Nanobody design review: bacterial arsenate reductase

The target is a bacterial arsenate reductase, an enzyme that reduces arsenate to arsenite. Its site consists mostly of loops, with a few residues from helices.

Target sequence: MKKVLVLCTGNSCRSVMAEALINQLKDGYEAVSAGSFPAGYVHPKSIETLKRHGVDAGEPRSKSWDEFAGHEFDYVITVCDNAANEVCPVLMGSQTKLHWSTPDPAKAEGSDRDIEVAFDEAFNMLKTRIEQELP

Starting nanobody (VHH) sequence: EVQLVESGGGLVKPGGSLRLSCAASGFTLSTAQNAWFRQAPGKEREFVSAIYIDGSTRYVDSVKGRFTISRDNAKNSLYLQMNSLRAEDTAVYYCAALEVDLERYRDKYYWGQGTLVTVSS

The two are predicted to dock like this:
Amino acid sequence: MKKVLVLCTGNSCRSVMAEALINQLKDGYEAVSAGSFPAGYVHPKSIETLKRHGVDAGEPRSKSWDEFAGHEFDYVITVCDNAANEVCPVLMGSQTKLHWSTPDPAKAEGSDRDIEVAFDEAFNMLKTRIEQELP
Amino acid sequence: EVQLVESGGGLVKPGGSLRLSCAASGFTLSTAQNAWFRQAPGKEREFVSAIYIDGSTRYVDSVKGRFTISRDNAKNSLYLQMNSLRAEDTAVYYCAALEVDLERYRDKYYWGQGTLVTVSS
């Protein structure tokens, strides 16, 4: 079982979607997500987008990486540029670090439909990275 | 118009103490989650401490027992009491606030300009 920690500062959108995608698509992988300074909520469009694509969201939380301090991980994956520039938590094991720069879909301008499209785009970018970069 | 202004940095010898302040204007700190981050020269920005709306606190392991975050709602100010300072605490310290709008599902991170803390013999 390969353990994956997915990081974004807020842990509300992109990291939540990546966590759910890895857990559903990659047999032999177990993913969790966290942030350095969490938003405190999971964006509803993260859940809606996962459901539209047939991905079980589980019960995600916007949470501090402190919950995982000292835990063993094989991968640490940042999905936003802010998290890539932050000091990582201290973890057990040897980690492969990956960075999958993904635009913040919650910052999309326009109608609800435009925001929905932005979430679909982020979802697809993350799915492609997962398929290509996790063996 | 939201501003976070840090003060209280300076030069201090190892083992000494400093108290950092962050004055907020343009919003009410107690309705936001608040934090201190720091960035040492040539290094990535590091989370230091947070105080949440419910008053609970969080600290990075390297400062636990030495630093105390607090908030004074009457003064709309955030504080970081730093005791038993070490050379590795040398950094620019930034005040941060996270304002969440649950009606619109938007969050906004605000950052101060920073105050320099130098710990040197």
């Amino acid at each position: 079982m390969k353990k994956v920690l997915v990081l974004c500062t807020g842990n509300s959108c992109r990291s939540v979607m990546a966590e759910a995608l890895i857990n559903q698509l990659k047999d032999g992988y177990e993913a969790v997500s966290a942030g350095s300074f969490p938003a405190g909520y999971v964006h509803p469009k993260s859940i809606e987008t996962l459901k539209r694509h047939g991905v079980d969201a589980g019960e995600p939380r916007s949470k501090s990486w402190d919950e995982f301090a000292g835990h063993e991980f094989d991968y640490v994956i940042t999905v936003c540029d802010n998290a890539a520039n932050e000091v990582c938590p201290v973890l057990m094991g040897s980690q492969t670090k990956l960075h999958w720069s993904t635009p913040d879909p919650a910052k999309a301008e326009g109608s609800d439909r435009d925001i929905e499209v932005a979430f679909d785009e982020a979802f697809n970018m993350l799915k492609t990275r997962i398929e290509q970069e996790l063996p | 118009e939201v501003q976070l202004v840090e003060s209280g940095g300076g030069l201090v010898k190892p083992g000494g103490s400093l108290r950092l302040s962050c004055a907020a204007s343009g919003f009410t700190l107690s309705t936001a989650q608040n934090a201190w981050f720091r960035q040492a020269p040539g290094k990535e920005r590091e989370f230091v401490s947070a105080i949440y709306i419910d008053g609970s606190t969080r600290y990075v392991d390297s400062v636990k027992g030495r630093f105390t975050i607090s908030r004074d709602n009457a003064k709309n100010s955030l504080y970081l009491q730093m005791n038993s300072l070490r050379a590795e605490d040398t950094a620019v310290y930034y005040c941060a606030a996270l304002e969440v709008d649950l009606e619109r599902y938007r969050d906004k991170y605000y950052w101060g300009q920073g105050t320099l803390v130098t710990v040197s013999s």

Numbering is sequential along each chain, without an antibody scheme. All structures and outcomes here come from computed predictions of the interface, not from measurements.

At the start, target F37 lies against binder Q33, A35, F37, L98 and Y109, while target Y41 meets the binder's CDR3. CDR2 reaches target S36, S64 and D66, and the framework runs alongside target N85 to V87. Each candidate is built on the baseline, the best design so far, and compared with it.

Candidate 1. Given Y105H, the model expects greatly diminished binding. In CDR3, Y105 rests against target Y41, H43 and P44 and makes backbone hydrogen bonds to Y41 and H43. Histidine is also aromatic, but its smaller, more polar ring may cover this patch less well. The variant cannot be placed reliably on the target, so its contacts are unknown, and Y105 stays.

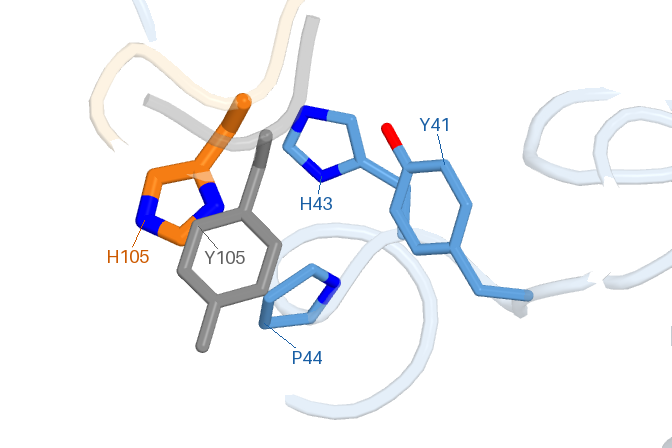
Y105H beside target Y41, H43 and P44, with the old side chain in gray, the new one in orange and target residues in blue. In every panel, a dashed line is a polar contact in that particular model; the text follows the consensus of the predictions, so the two can differ.

Candidate 2. Predicted affinity for the R58W variant goes down sharply. R58, in CDR2, forms a salt bridge with target D66 and hydrogen bonds to target S64 and the S36 backbone. Tryptophan offers bulk without the positive charge or flexible reach, which probably suits this polar patch poorly. No dependable binding arrangement emerges, and the baseline stands.

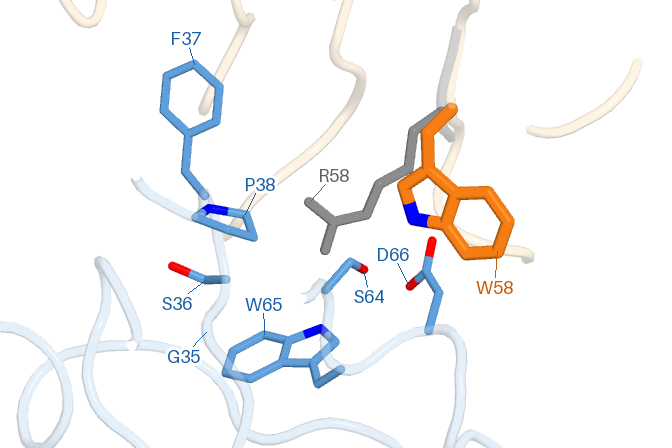
R58W, overlaid on the earlier design's pose, near target S36, S64 and D66.

Candidate 3. The Y105G variant is predicted to bind the target far worse. Glycine removes the ring that lies against target Y41, H43 and P44, and the model no longer settles on a complex. Backbone hydrogen bonds remain chemically possible, so lost packing or a looser CDR3 is the likelier cause. The substitution is dropped.

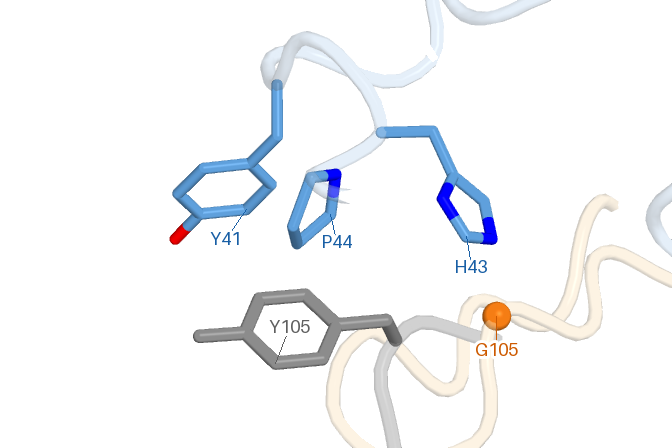
Y105G with target Y41, H43 and P44.

Candidate 4. R58N greatly weakens predicted binding. Asparagine can donate hydrogen bonds, but it is neutral and probably too short to span target S36, S64 and D66 as arginine does. The variant's position on the target is uncertain. Polarity alone appears insufficient here, and R58 is retained.

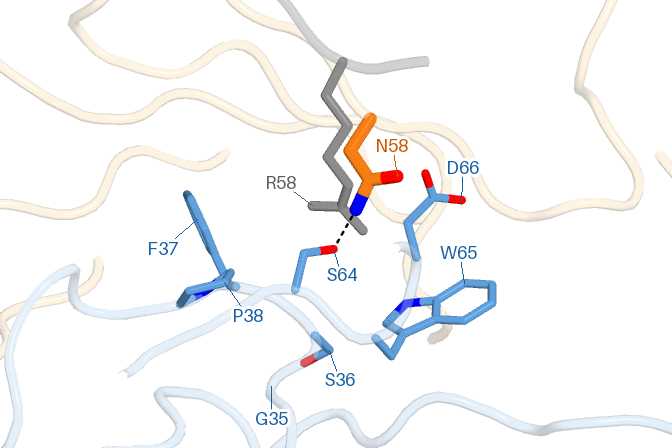
R58N beside target S36, S64, W65 and D66.

Candidate 5. With R58G, the expected binding is much diminished. Nothing remains of the side chain that pairs with target D66 and bonds to S36 and S64, and no trustworthy complex results. Large, polar and minimal replacements all fare badly, suggesting that arginine's combination of charge and length matters. The baseline is unchanged.

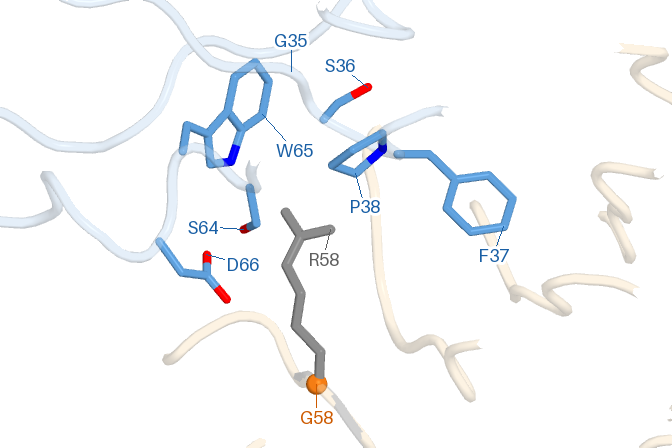
R58G, superimposed on the earlier design's pose, with target S36, S64 and D66.

Candidate 6. Predicted affinity for the R106T variant stays about the same. This CDR3 arginine only grazes target Y41, as does the threonine, so its charge seems to contribute little. A salt bridge appears between binder D107 and target K107 without an evident net benefit. The substitution is not carried forward.

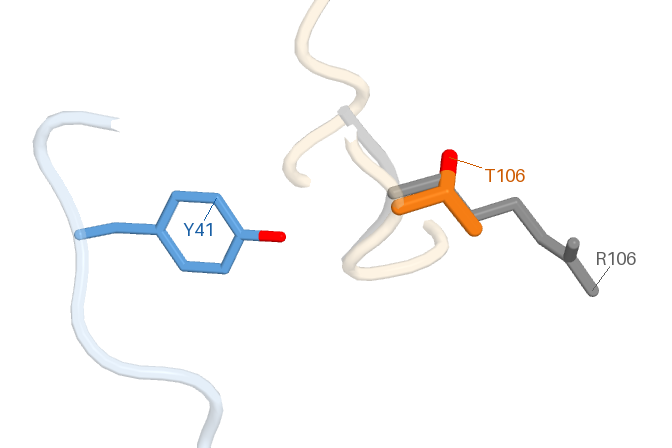
R106T next to target Y41.

Candidate 7. The A50V variant binds the target about as well in the model. A50, in CDR2, brushes target F37, whereas the larger valine makes no consistent contact. Elsewhere, binder F37 meets target S36, binder A96 meets target F37, and binder R106 hydrogen bonds to the backbone of target A106. The contacts do not explain why these additions bring no gain, and A50 stays.

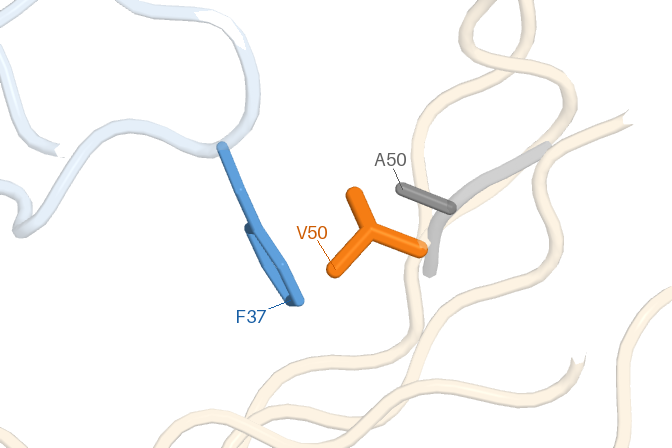
A50V next to target F37.

Candidate 8. D107E has essentially no effect on predicted binding. In CDR3, D107 makes only glancing contact with target A39 and Y41. The longer glutamate hydrogen bonds to target S12, and binder Q33 gains a hydrogen bond to the backbone of target P38. However, glutamate also brings its negative charge close to target D104, and repulsion may cancel the gains. The starting design remains the baseline.

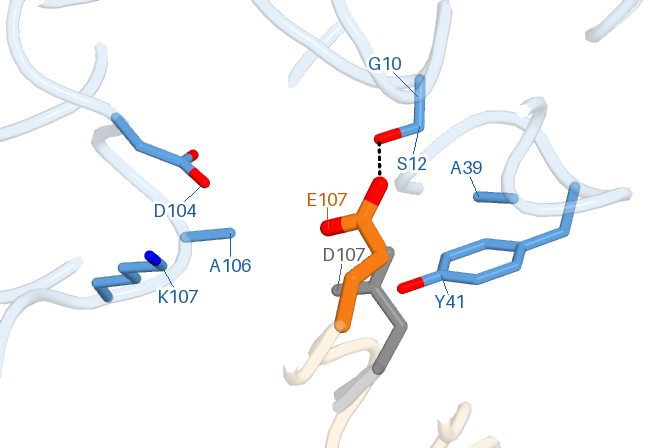
D107E among target S12, A39, Y41 and D104.

Candidate 9. Given D107H, the model expects improved binding. Where aspartate hardly engages, histidine packs against target A39 and Y41 and hydrogen bonds to Y41. A largely neutral ring with polar nitrogens plausibly suits a tyrosine neighbour better than either acid, offering both a flat surface and a bonding partner. D107H enters the baseline.

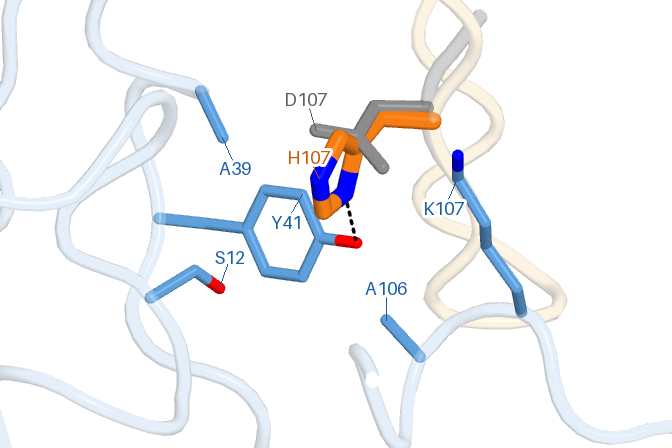
D107H among target S12, A39, Y41 and A106.

Candidate 10. Predicted affinity for the R58D+R106S variant falls steeply. Binder position 58 loses its hydrogen bond to target S64 and its salt bridge with D66, and aspartate, which D66 should repel, finds no lasting contact. Binder position 106 keeps the backbone hydrogen bond to target Y41 that it has in this baseline, and binder A96 gains contact with target F37. The contacts and earlier candidates point toward R58D, although this pair does not isolate it. Neither substitution is kept.

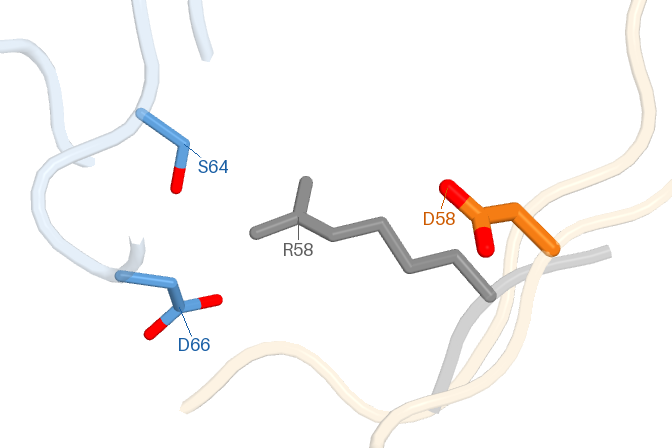
The R58D substitution with target S64 and D66.

Candidate 11. The Y109G variant is expected to bind the target much worse. Y109, in CDR3, lies against target T9 and F37 and hydrogen bonds to the F37 backbone. Glycine has neither ring nor hydroxyl, and the model cannot position the variant with confidence. The tyrosine probably anchors this end of the loop, and it is retained.

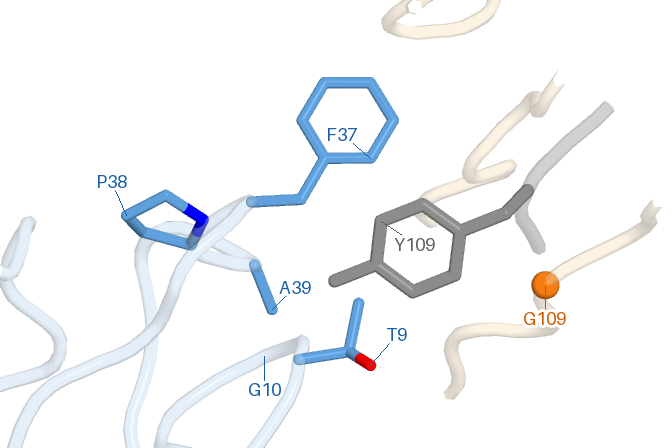
Y109G beside target T9, G10 and F37.

Candidate 12. Q33H+Y105R improves predicted binding. In CDR1, histidine packs against target F37 as glutamine does. R105 keeps contact with target P44 but gives up the tyrosine's packing and backbone hydrogen bonds with Y41 and H43. Elsewhere, binder E44, E46 and Y52 gain contact with target E86, V87 and F37, respectively, suggesting a better seating of the whole binder. Arginine's long side chain may supply packing that histidine and glycine cannot at position 105, but neither substitution can be credited alone. Both join D107H in the baseline.

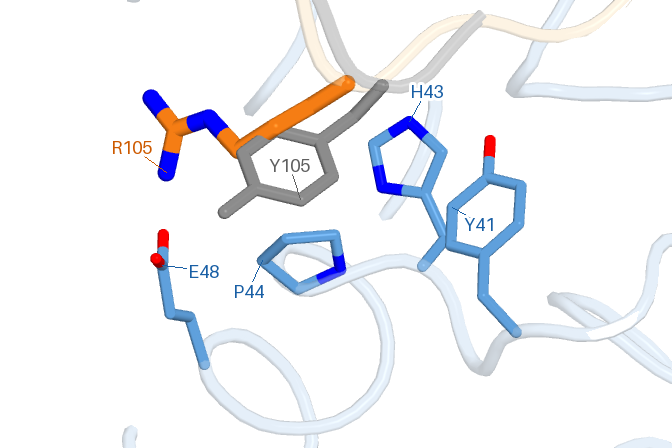
The Y105R substitution with target Y41, H43, P44 and E48.

Candidate 13. Given R105Y+R106T, the model expects severely diminished binding. The restored tyrosine touches target Y41 as well as P44 and regains backbone hydrogen bonds to Y41 and H43. T106 makes a backbone hydrogen bond to target Y41, which R106 only skims. In the framework, however, binder E44 shifts from target N85 and E86 to V90, and binder R45 loses its backbone pairing with N85. Local gains in CDR3 may therefore come at the expense of the framework's fit. R106T alone is neutral in the starting design, but its share here is unresolved. The baseline holds.

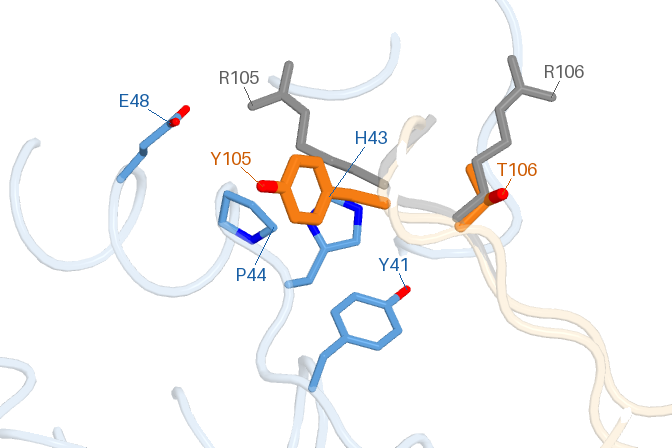
R105Y+R106T near target Y41, H43, P44 and E48.

Candidate 14. Computed affinity for the H33T+L102D variant drops a long way. In the baseline, H33 sits against target F37, and L102, in CDR3, against target Y41. Threonine offers less surface, while aspartate puts a charge where a hydrophobic side chain meets an aromatic ring. Either could be responsible, and there is no reliable complex to inspect. Both are discarded.

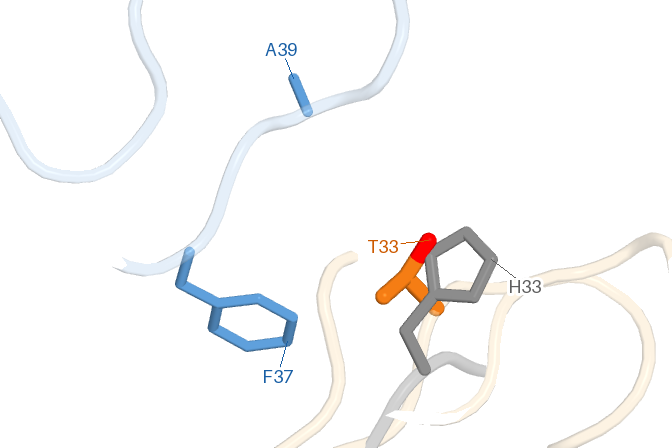
The H33T substitution with target F37 and A39.

Candidate 15. The H107N variant binds the target far worse in the prediction. H107 packs against target A39 and Y41, with both backbone and side-chain hydrogen bonding to Y41. Asparagine can mimic some of that bonding, yet the variant has no well-defined placement. Together with the results for aspartate and glutamate, this suggests that the ring itself matters. H107 stays.

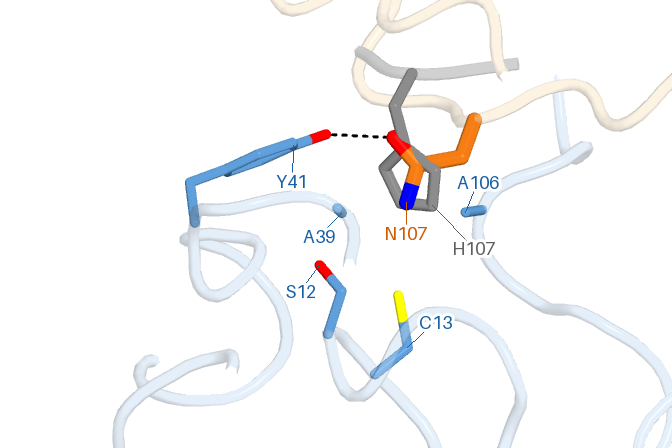
H107N among target S12, C13, A39 and Y41.

Candidate 16. Y109T strongly weakens modelled binding. In this baseline, Y109 contacts target T9, G10 and F37 and hydrogen bonds to the backbones of G10 and F37. Threonine retains a hydroxyl but presumably cannot carry it far enough or replace the ring's surface. As with glycine, the bound arrangement is left in doubt, and Y109 is kept.

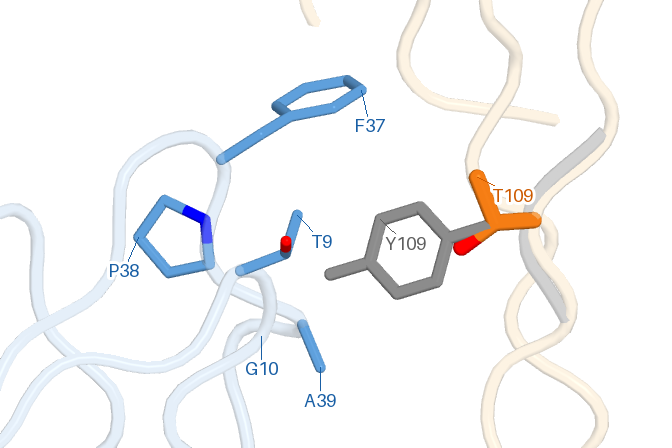
Y109T, overlaid on the earlier design's pose, beside target T9, G10 and F37.

The best design overall is candidate 12, which carries Q33H+Y105R+D107H. It is predicted to bind far better than the starting nanobody, although confidence in its modelled interface is only moderate.

Final sequence: EVQLVESGGGLVKPGGSLRLSCAASGFTLSTAHNAWFRQAPGKEREFVSAIYIDGSTRYVDSVKGRFTISRDNAKNSLYLQMNSLRAEDTAVYYCAALEVDLERRRHKYYWGQGTLVTVSS

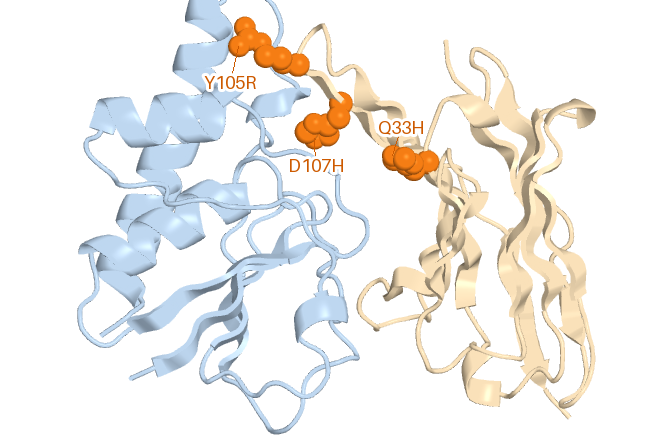
The final complex, with the target in pale blue, the binder in pale orange and the Q33H+Y105R+D107H side chains as orange spheres.

The predictions favor a binder that covers the target's aromatic residues F37 and Y41. Around target F37, the binder places H33, A35, F37, A50, Y52, L98 and Y109. Tyrosine is favored at 109, apparently for both its ring and its reach to the target backbone. At target Y41, the favored arrangement is hydrophobic V100 and L102 alongside H107, which both packs and hydrogen bonds.

At the polar patch of target S36, S64 and D66, the predictions favor a long, positive arginine at binder position 58. They also appear to favor keeping binder E44 and R45 seated along target N85 to V87. Binder H33 and R105, the latter against target P44, are supported as a pair, while binder positions 50 and 106 each tolerate the single substitution made there in the starting design.

The changes to avoid, on these predictions, are neutral or acidic residues at binder position 58, small residues at 109, histidine or glycine at 105, loss of the ring at 107, and the pairs H33T+L102D and R105Y+R106T. An added contact is not enough in itself, especially when it brings like charges together or comes with lost framework contacts.